# Reading a minibinder's interface with FabG

The target is the bacterial 3-oxoacyl-[acyl-carrier-protein] reductase FabG.

Target sequence: MIVLCSSRAFQRGAAGHAAYTAAKGGVVGLTRTFSREFAPHIRVNAVAPGLIVTRMTESLVAQIGRQRAAEIPLGRFGRPDEVAHVVVFLCSDGASYVTGQLLTVDGGTLNSS

Starting binder: LSLSAEQREILFQITAVLMEGDPKDAKKFKRLLRKARKLGITVNYSDNVLNNLPKIDDMIYRADEKGKPTITPILADDSSQ

Predicted starting complex, target first:
């Protein structure tokens, strides 16, 4: 059994690094608490997207996103499909030993390793 | 039990549409949720969720006690009027 919380709120509310970091901390706490409470029958993980380029922002990112992209260790914004692959993995049997984790899909922005 | 290839594909497409957050995808999102139901994925939502794709901040993906996959969209705003 799998419980996964995916939050676009990080992407919408990430006006500043501090706000993004604070929201991340809250999700980590909930994820760890629920994973312990529901073990061993239910795995509980979360996904936190970083800066993601969408169809609505593609032109803007191409024009002025270069400085922001340079701050990302992978040197670019992520794509919606790159987040979706992680979510599907966490829901699959391939992740059967993964619980209590927040997976940041942010190209290394928050220095999560 | 493990998800089928079709179930994985539909979960993938639903998540990608959610990450796009484009209001123009509302009809596509409705079709994806209907396809999910045909594939045996339980979708927990009120009718207004289908028309409010941009307001969906979170989705809960889980399996019930029988291993049946479930999707629960979470709207950004609580209608506490």
């Amino acid at each position: 059994m799998i419980v996964l919380c995916s939050s676009r709120a990080f992407q919408r509310g990430a006006a500043g690094h501090a706000a993004y970091t604070a929201a991340k901390g809250g999700v980590v706490g909930l994820t760890r608490t629920f994973s312990r409470e529901f073990a061993p029958h239910i795995r509980v993980n979360a996904v936190a997207p970083g800066l993601i380029v969408t169809r609505m922002t593609e032109s803007l990112v191409a024009q002025i996103g270069r400085q922001r992209a340079a701050e990302i260790p992978l040197g670019r914004f992520g794509r919606p499909d790159e987040v979706a692959h992680v979510v599907v993995f966490l829901c699959s049997d391939g992740a059967s030993y993964v619980t209590g984790q927040l997976l940041t899909v942010d190209g290394g922005t928050l220095n999560s390793s | 039990l493990s998800l089928s290839a079709e179930q994985r594909e539909i979960l993938f497409q639903i998540t990608a549409v959610l990450m796009e957050g484009d209001p123009k995808d509302a009809k596509k999102f409705k079709r994806l949720l209907r396809k999910a139901r045909k594939l045996g994925i339980t979708v927990n939502y009120s009718d207004n969720v289908l028309n409010n794709l941009p307001k969906i901040d979170d989705m809960i993906y889980r399996a019930d006690e029988k291993g049946k996959p479930t999707i629960t969209p979470i709207l950004a705003d609580d209608s506490s009027q």

Every structure and binding effect here is a computed prediction, not a measurement.

## The binder's loops and first helix

Q: What does the loop substitution P54D do to the starting design, our first reference?

A: The predicted effect is positive, and this variant becomes the reference. The backbone of binder Pro54 hydrogen-bonds to target Arg8 and Arg12, whereas Asp54 only grazes Arg12. Elsewhere, the binder loses several more contacts with target Arg8, while its Leu1 gains packing on target Met1 and hydrogen bonds to target Asp93. An acid may suit the nearby arginines, but the contacts give no clear explanation.

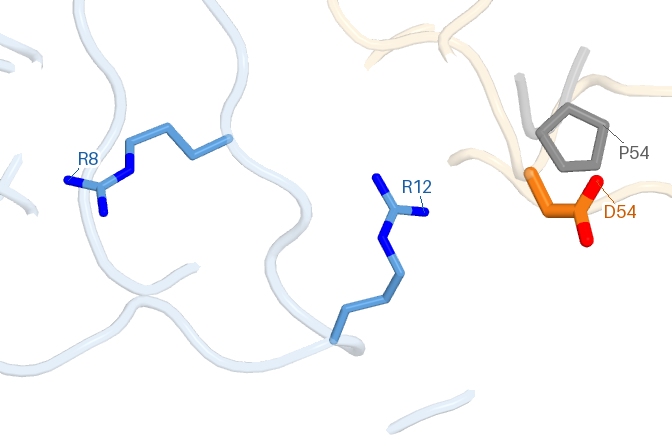
P54D beside target Arg8 and Arg12, with the old side chain gray, the new one orange and target residues blue. The close-ups each come from a single predicted structure, whose polar contacts are dashed; the text follows the consensus of the predictions, so the two can differ.

Q: How does L11D, in the first helix, compare?

A: Its predicted effect is strongly negative, with no reliable pose. Binder Leu11 makes only light contact with target Val88, yet that neighbor is hydrophobic. Stripping water from a charged aspartate there is probably costly, and the helix itself may also suffer.

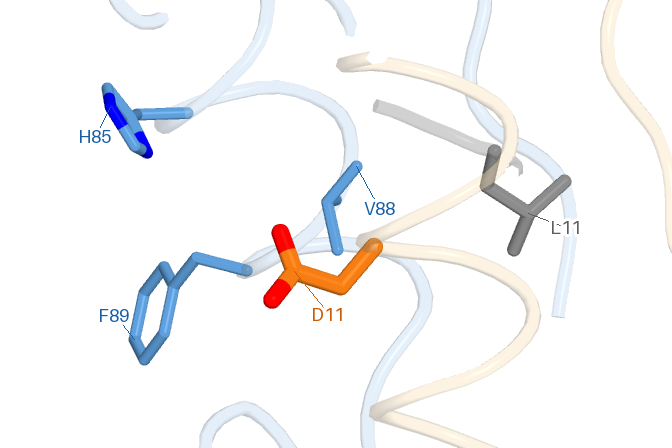
L11D overlaid on the earlier pose, near target His85, Val88 and Phe89.

Q: What happens when E20K in that helix joins I56S in a loop?

A: Together they have a large negative predicted effect. Binder Glu20 forms a salt bridge with target Arg55 and lies against Thr54, Arg55 and Pro80. Lys20 has a backbone bond to Arg55 and still touches Pro80, but the bridge disappears, as does the one from binder Asp22. Ser56 adds a backbone bond to target Arg8. Placing a positive charge beside Arg55 is a plausible cause, though the two substitutions are not separated.

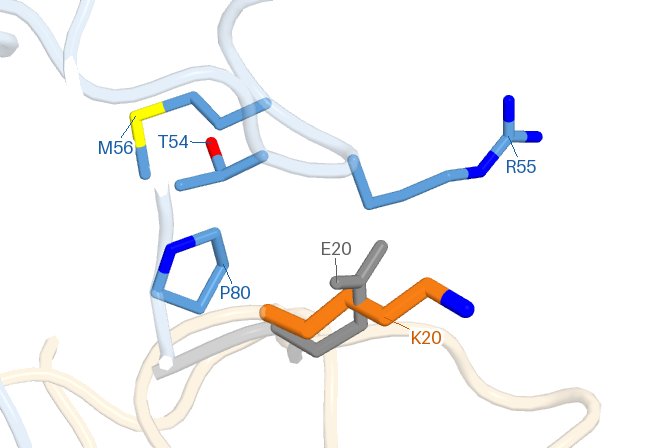
E20K with target Thr54, Arg55, Met56 and Pro80.

Q: And the helix pair T15L and E20I?

A: The predicted effect is strongly negative, and the binder cannot be placed with confidence. In the reference, binder Thr15 rests on target Ala84 and Val87, where a larger leucine may not fit. Isoleucine at 20 cannot form a salt bridge with target Arg55. Either change could be responsible.

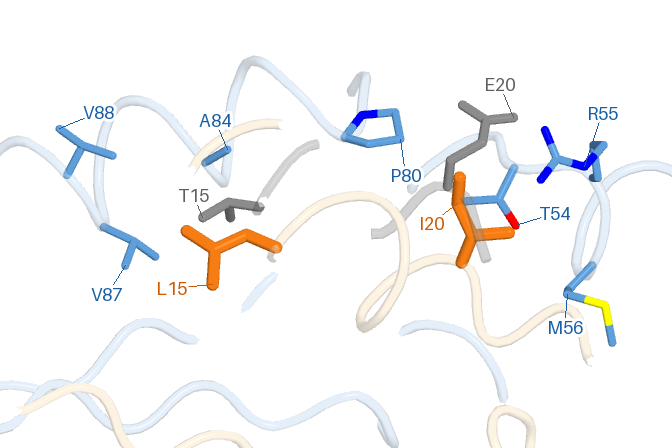
E20I and T15L with target Thr54, Arg55, Met56, Pro80, Ala84, Val87 and Val88.

## The second strand and its surroundings

Q: What comes of S2N, near the binder's N-terminus, with M59W in its second strand?

A: This pair has a negative predicted effect. Binder Ser2 has a backbone hydrogen bond to target Asp93, which Asn2 hardly reaches, and binder Leu3 loses target Ser92. Trp59 keeps both of methionine's contacts with target Cys5, a backbone bond and packing. The looser N-terminus or the bulky ring might each contribute.

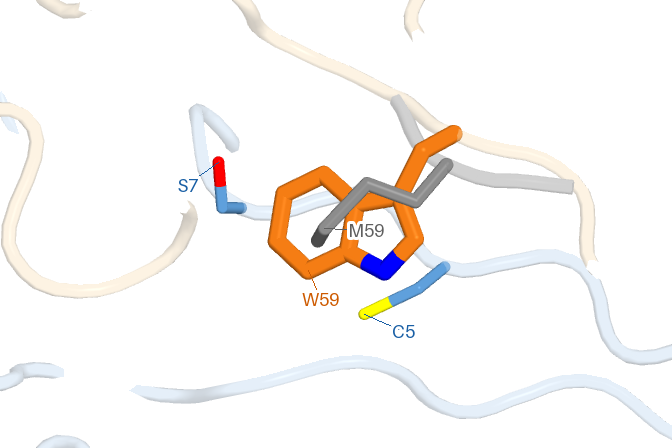
M59W beside target Cys5 and Ser7.

Q: How does Y61L, further along the strand, fare?

A: Here the predicted effect is negative. Binder Tyr61 pairs its backbone with target Val3 and lies across Val87 and Cys91. Leu61 keeps the pairing and Cys91 but loses Val87, suggesting that the ring's reach matters. Some contacts also shift elsewhere, including the loss of a bond from binder Leu1 to target Asp93.

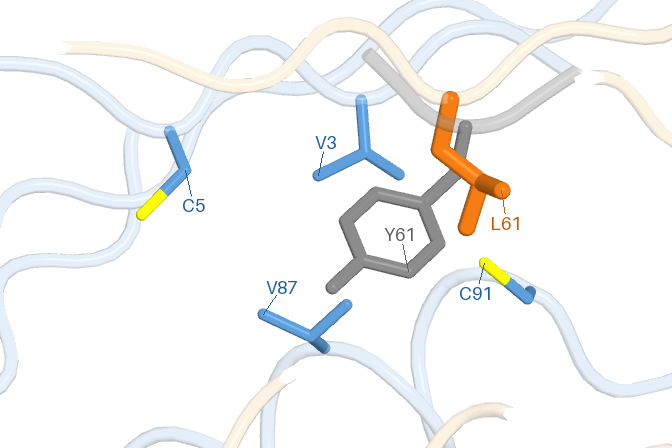
Y61L among target Val3, Cys5, Val87 and Cys91.

Q: What does M59K do in the same strand?

A: Its predicted effect is negative. Binder Met59 bonds to and rests on target Cys5, but Lys59 holds no lasting contact with the target. The pose shifts, so the binder's helix gains some packing while its Leu1 lets go of target Met1 and Asp93. A positive charge may be unwelcome where the two strands pair.

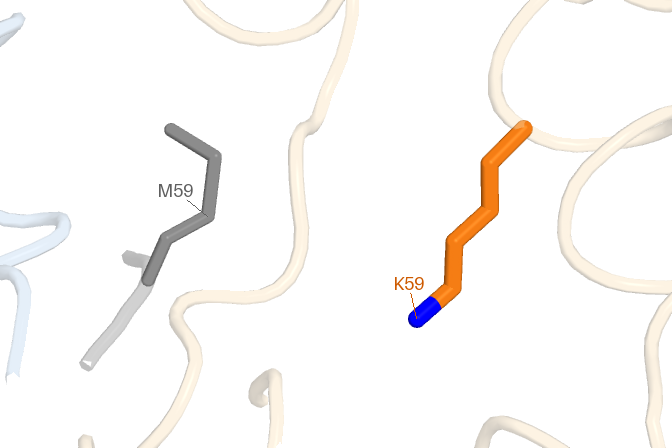
M59K with the old binder overlaid on the new pose and no target residue near enough to draw.

Q: What about F12W in the helix, with D22E in the loop that follows?

A: The combined predicted effect is negative. Binder Trp12 keeps phenylalanine's packing on target Asp81, Ala84 and His85, and adds hydrogen bonds to His85 and the Asp81 backbone. Glu22 still touches target Arg55 but loses aspartate's salt bridge to it and the contact with Met56. That loss may outweigh the new bonds, although tryptophan's size could also count against the pair.

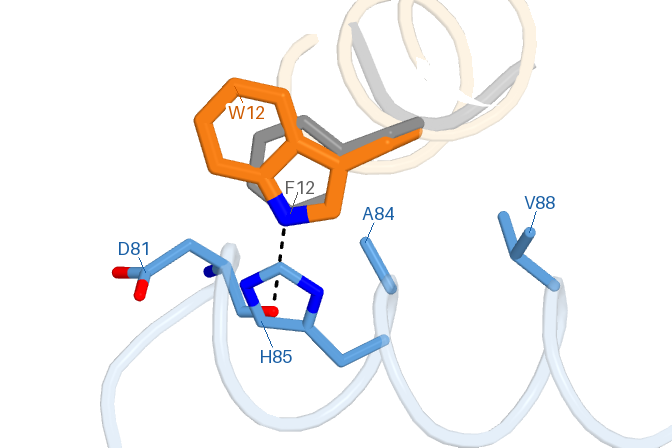
F12W with target Asp81, Ala84, His85 and Val88.

Q: Back in the strand, what does M59S change?

A: The predicted effect is neutral, so the reference stays. Binder Ser59 gives up methionine's packing on target Cys5 but keeps the backbone hydrogen bond. The strand pairing therefore seems to matter more here than side-chain contact.

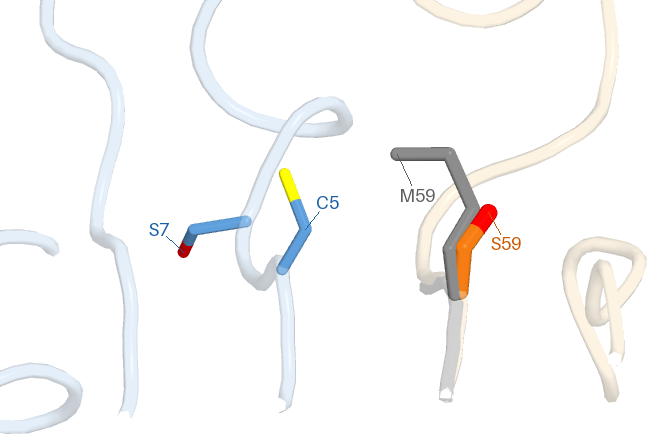
M59S beside target Cys5 and Ser7.

Q: How does E20K behave alongside the strand substitution Y61F?

A: The predicted effect comes out negative. Binder Phe61 retains tyrosine's contacts with target Val3, Val87 and Cys91 and adds packing on Val3, so the hydroxyl appears to offer little. With Lys20, the salt bridges from binder positions 20 and 22 to target Arg55 vanish again. This repetition makes charge reversal the likelier cause, without isolating it.

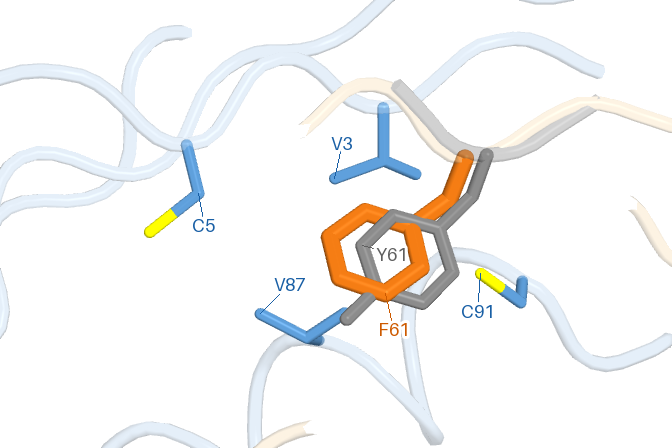
Y61F among target Val3, Cys5, Val87 and Cys91.

## The N-terminus and the acidic side chains

Q: What does L3F do in the N-terminal loop?

A: It is neutral in predicted effect and is not kept. Binder Leu3 sits against target Cys91 and Ser92, while Phe3 sits against target Met1 and Cys91 and bonds to the Cys91 backbone. Binder Ser2 and Arg8 gain contact with target Ser92 as binder Leu1 loses target Met1 and Asp93. The loop appears to trade one arrangement for a comparable one.

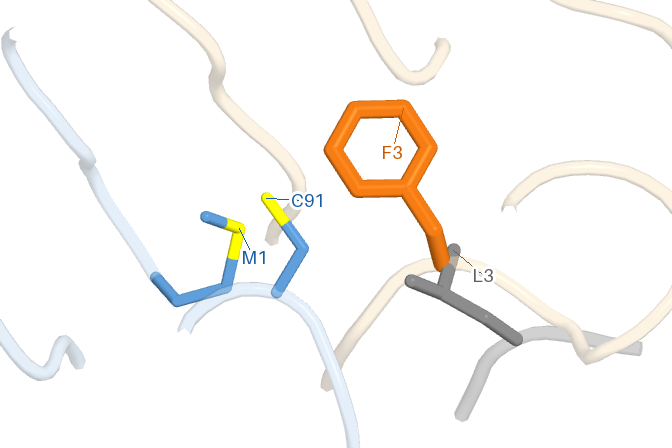
L3F near target Met1 and Cys91, with the old binder overlaid on the new pose.

Q: What follows from E20F in the helix and D57L in the second strand?

A: The predicted effect is sharply negative, and no dependable pose emerges. In the reference, binder Glu20 forms a salt bridge with target Arg55, and binder Asp57 forms one with target Arg12. Hydrophobic side chains can supply neither, which probably explains the result, though their shares are unknown.

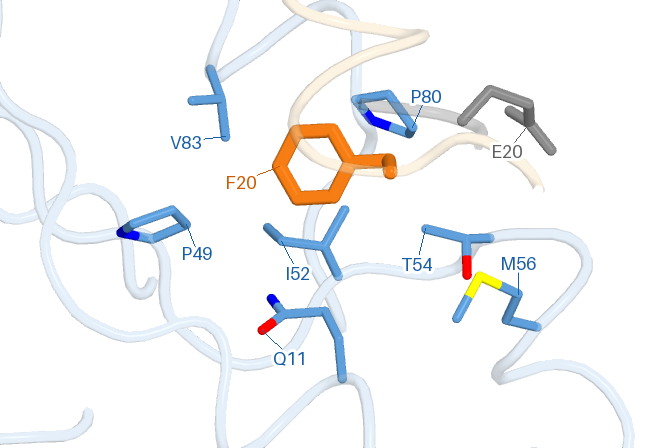
E20F with target Gln11, Pro49, Ile52, Thr54, Met56, Pro80 and Val83.

Q: How does the binder respond to L1M at its tip and P69L in its third strand?

A: The predicted effect is positive, and both substitutions pass into the new reference. Binder Leu1 touches target Met1 and hydrogen-bonds to Cys91 and Asp93, whereas its methionine replacement only brushes Ser92 and Asp93. Binder Leu69 just reaches target Met1, where proline has no stable contact. Meanwhile, binder Leu11 settles onto target Val88 and Cys91, and binder Ile56 regains a backbone bond to target Arg8. Better seating of the helix may explain the gain, but neither substitution can be credited alone.

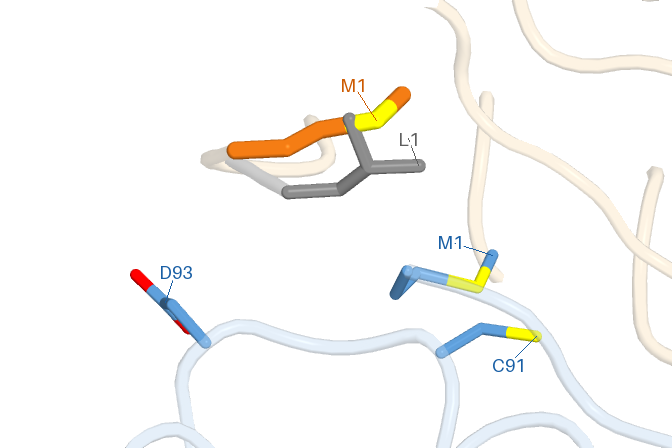
L1M near target Met1, Cys91 and Asp93.

## The helix face and the paired strand

Q: What is the result of A16L in the helix with M59Y in the second strand?

A: Their predicted effect is large and negative, so the reference remains the P54D, L1M and P69L design. Binder Ala16 scarcely touches target Pro80 and Ala84, while Leu16 presses on both and on Asp81. Tyr59 preserves methionine's contacts with target Cys5. Crowding at either position is possible, but the contacts reveal no obvious fault.

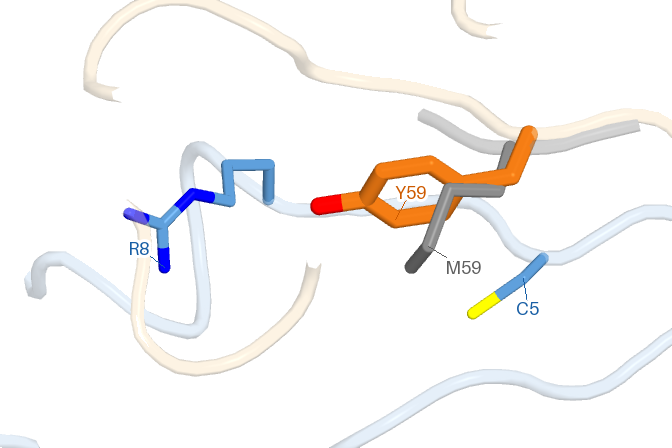
M59Y with target Cys5 and Arg8.

Q: How about I60M, the next position in the strand?

A: The predicted effect is neutral, and the reference is unchanged. Binder Ile60 and Met60 both lie against target Leu4, so either hydrophobic shape seems to serve.

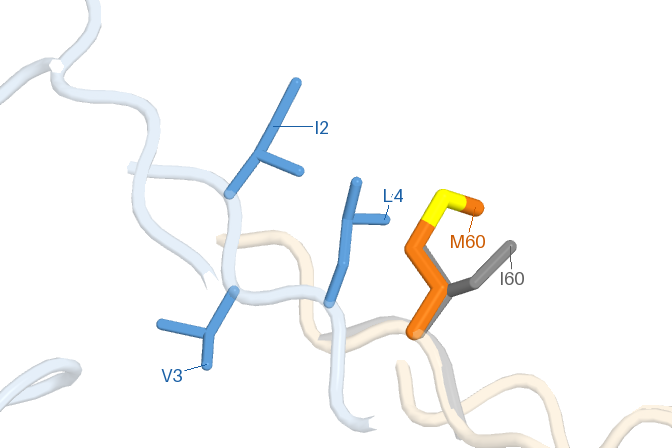
I60M beside target Ile2, Val3 and Leu4.

Q: What does F12H do on the helix?

A: This trial has a neutral predicted effect and is not carried forward. Binder His12 covers target Asp81, Ala84 and His85 just as phenylalanine does, although binder Ile56 loses its bond to target Arg8. This partly polar patch apparently accepts a smaller, more polar ring.

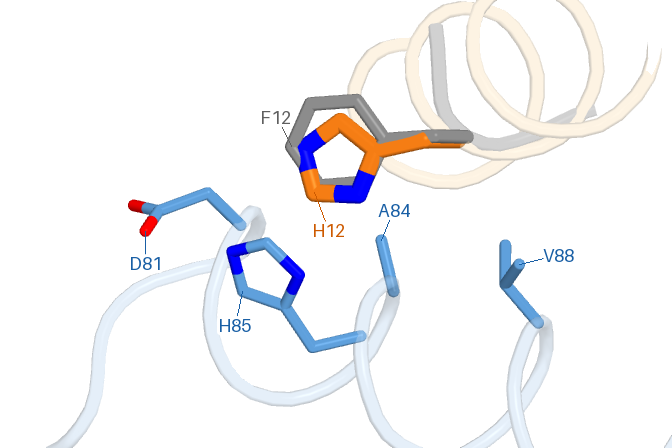
F12H with target Asp81, Ala84, His85 and Val88.

Q: And M59I in the strand?

A: The reference stands, as the predicted effect is neutral. Like serine, binder Ile59 keeps the backbone bond to target Cys5 without packing on it. Binder Met19 and Ile56 gain backbone bonds to target Arg8 and Arg12, respectively, with no evident benefit.

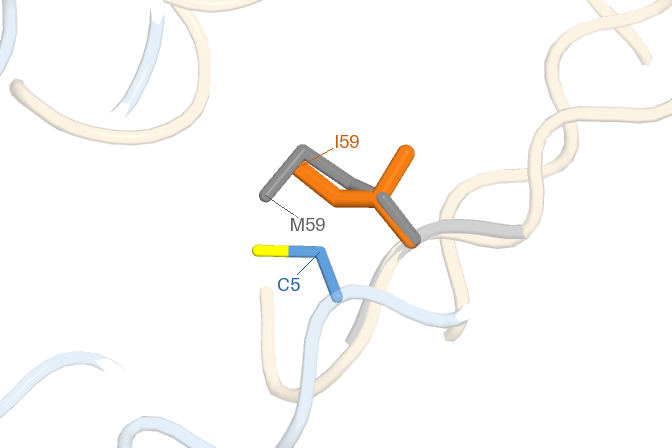
M59I beside target Cys5.

## What FabG wants from a binder

The best design carries P54D, L1M and P69L. Its interface is modelled with confidence, and its predicted gain over the start is large.

Final binder: MSLSAEQREILFQITAVLMEGDPKDAKKFKRLLRKARKLGITVNYSDNVLNNLDKIDDMIYRADEKGKLTITPILADDSSQ

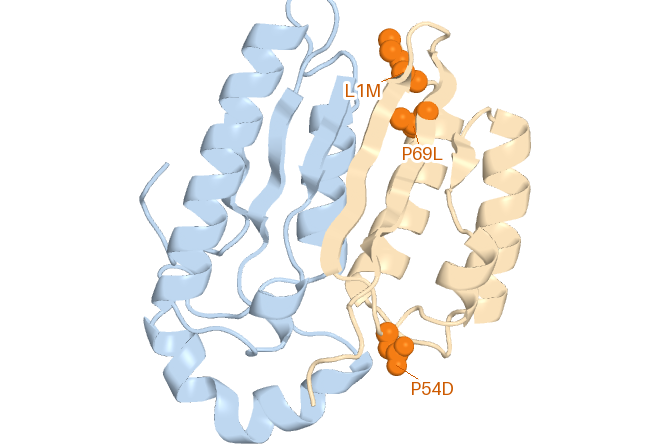
The final complex, with the target pale blue, the binder pale orange and the changed side chains as orange spheres.

The predictions favor a binder strand that pairs with the target's, joining binder positions 59, 61 and 63 to target Cys5, Val3 and Met1. Position 59 accepts methionine, serine or isoleucine. Lysine does poorly there, and large rings appear only in unfavorable pairs. Position 60 takes isoleucine or methionine, and 61 prefers tyrosine, which reaches target Val87, to leucine.

On the helix, they favor hydrophobic Leu11 against target Val88 and Cys91, and phenylalanine or histidine at 12. Binder Met19 covers target Pro49, Pro80 and Val83, though it is never varied. Keeping Thr15 and Ala16 small is the cautious choice, based only on paired substitutions.

Finally, the predictions favor acids facing the target's arginines: binder Glu20, Asp22 and Asp25 at Arg55, and binder Asp57 at Arg12, with Asp54 nearby. Every variant lacking Glu20 fares worse, though each carries a second change. They argue against giving up these salt bridges, putting an acid at 11, or adding bulk merely to make more contacts.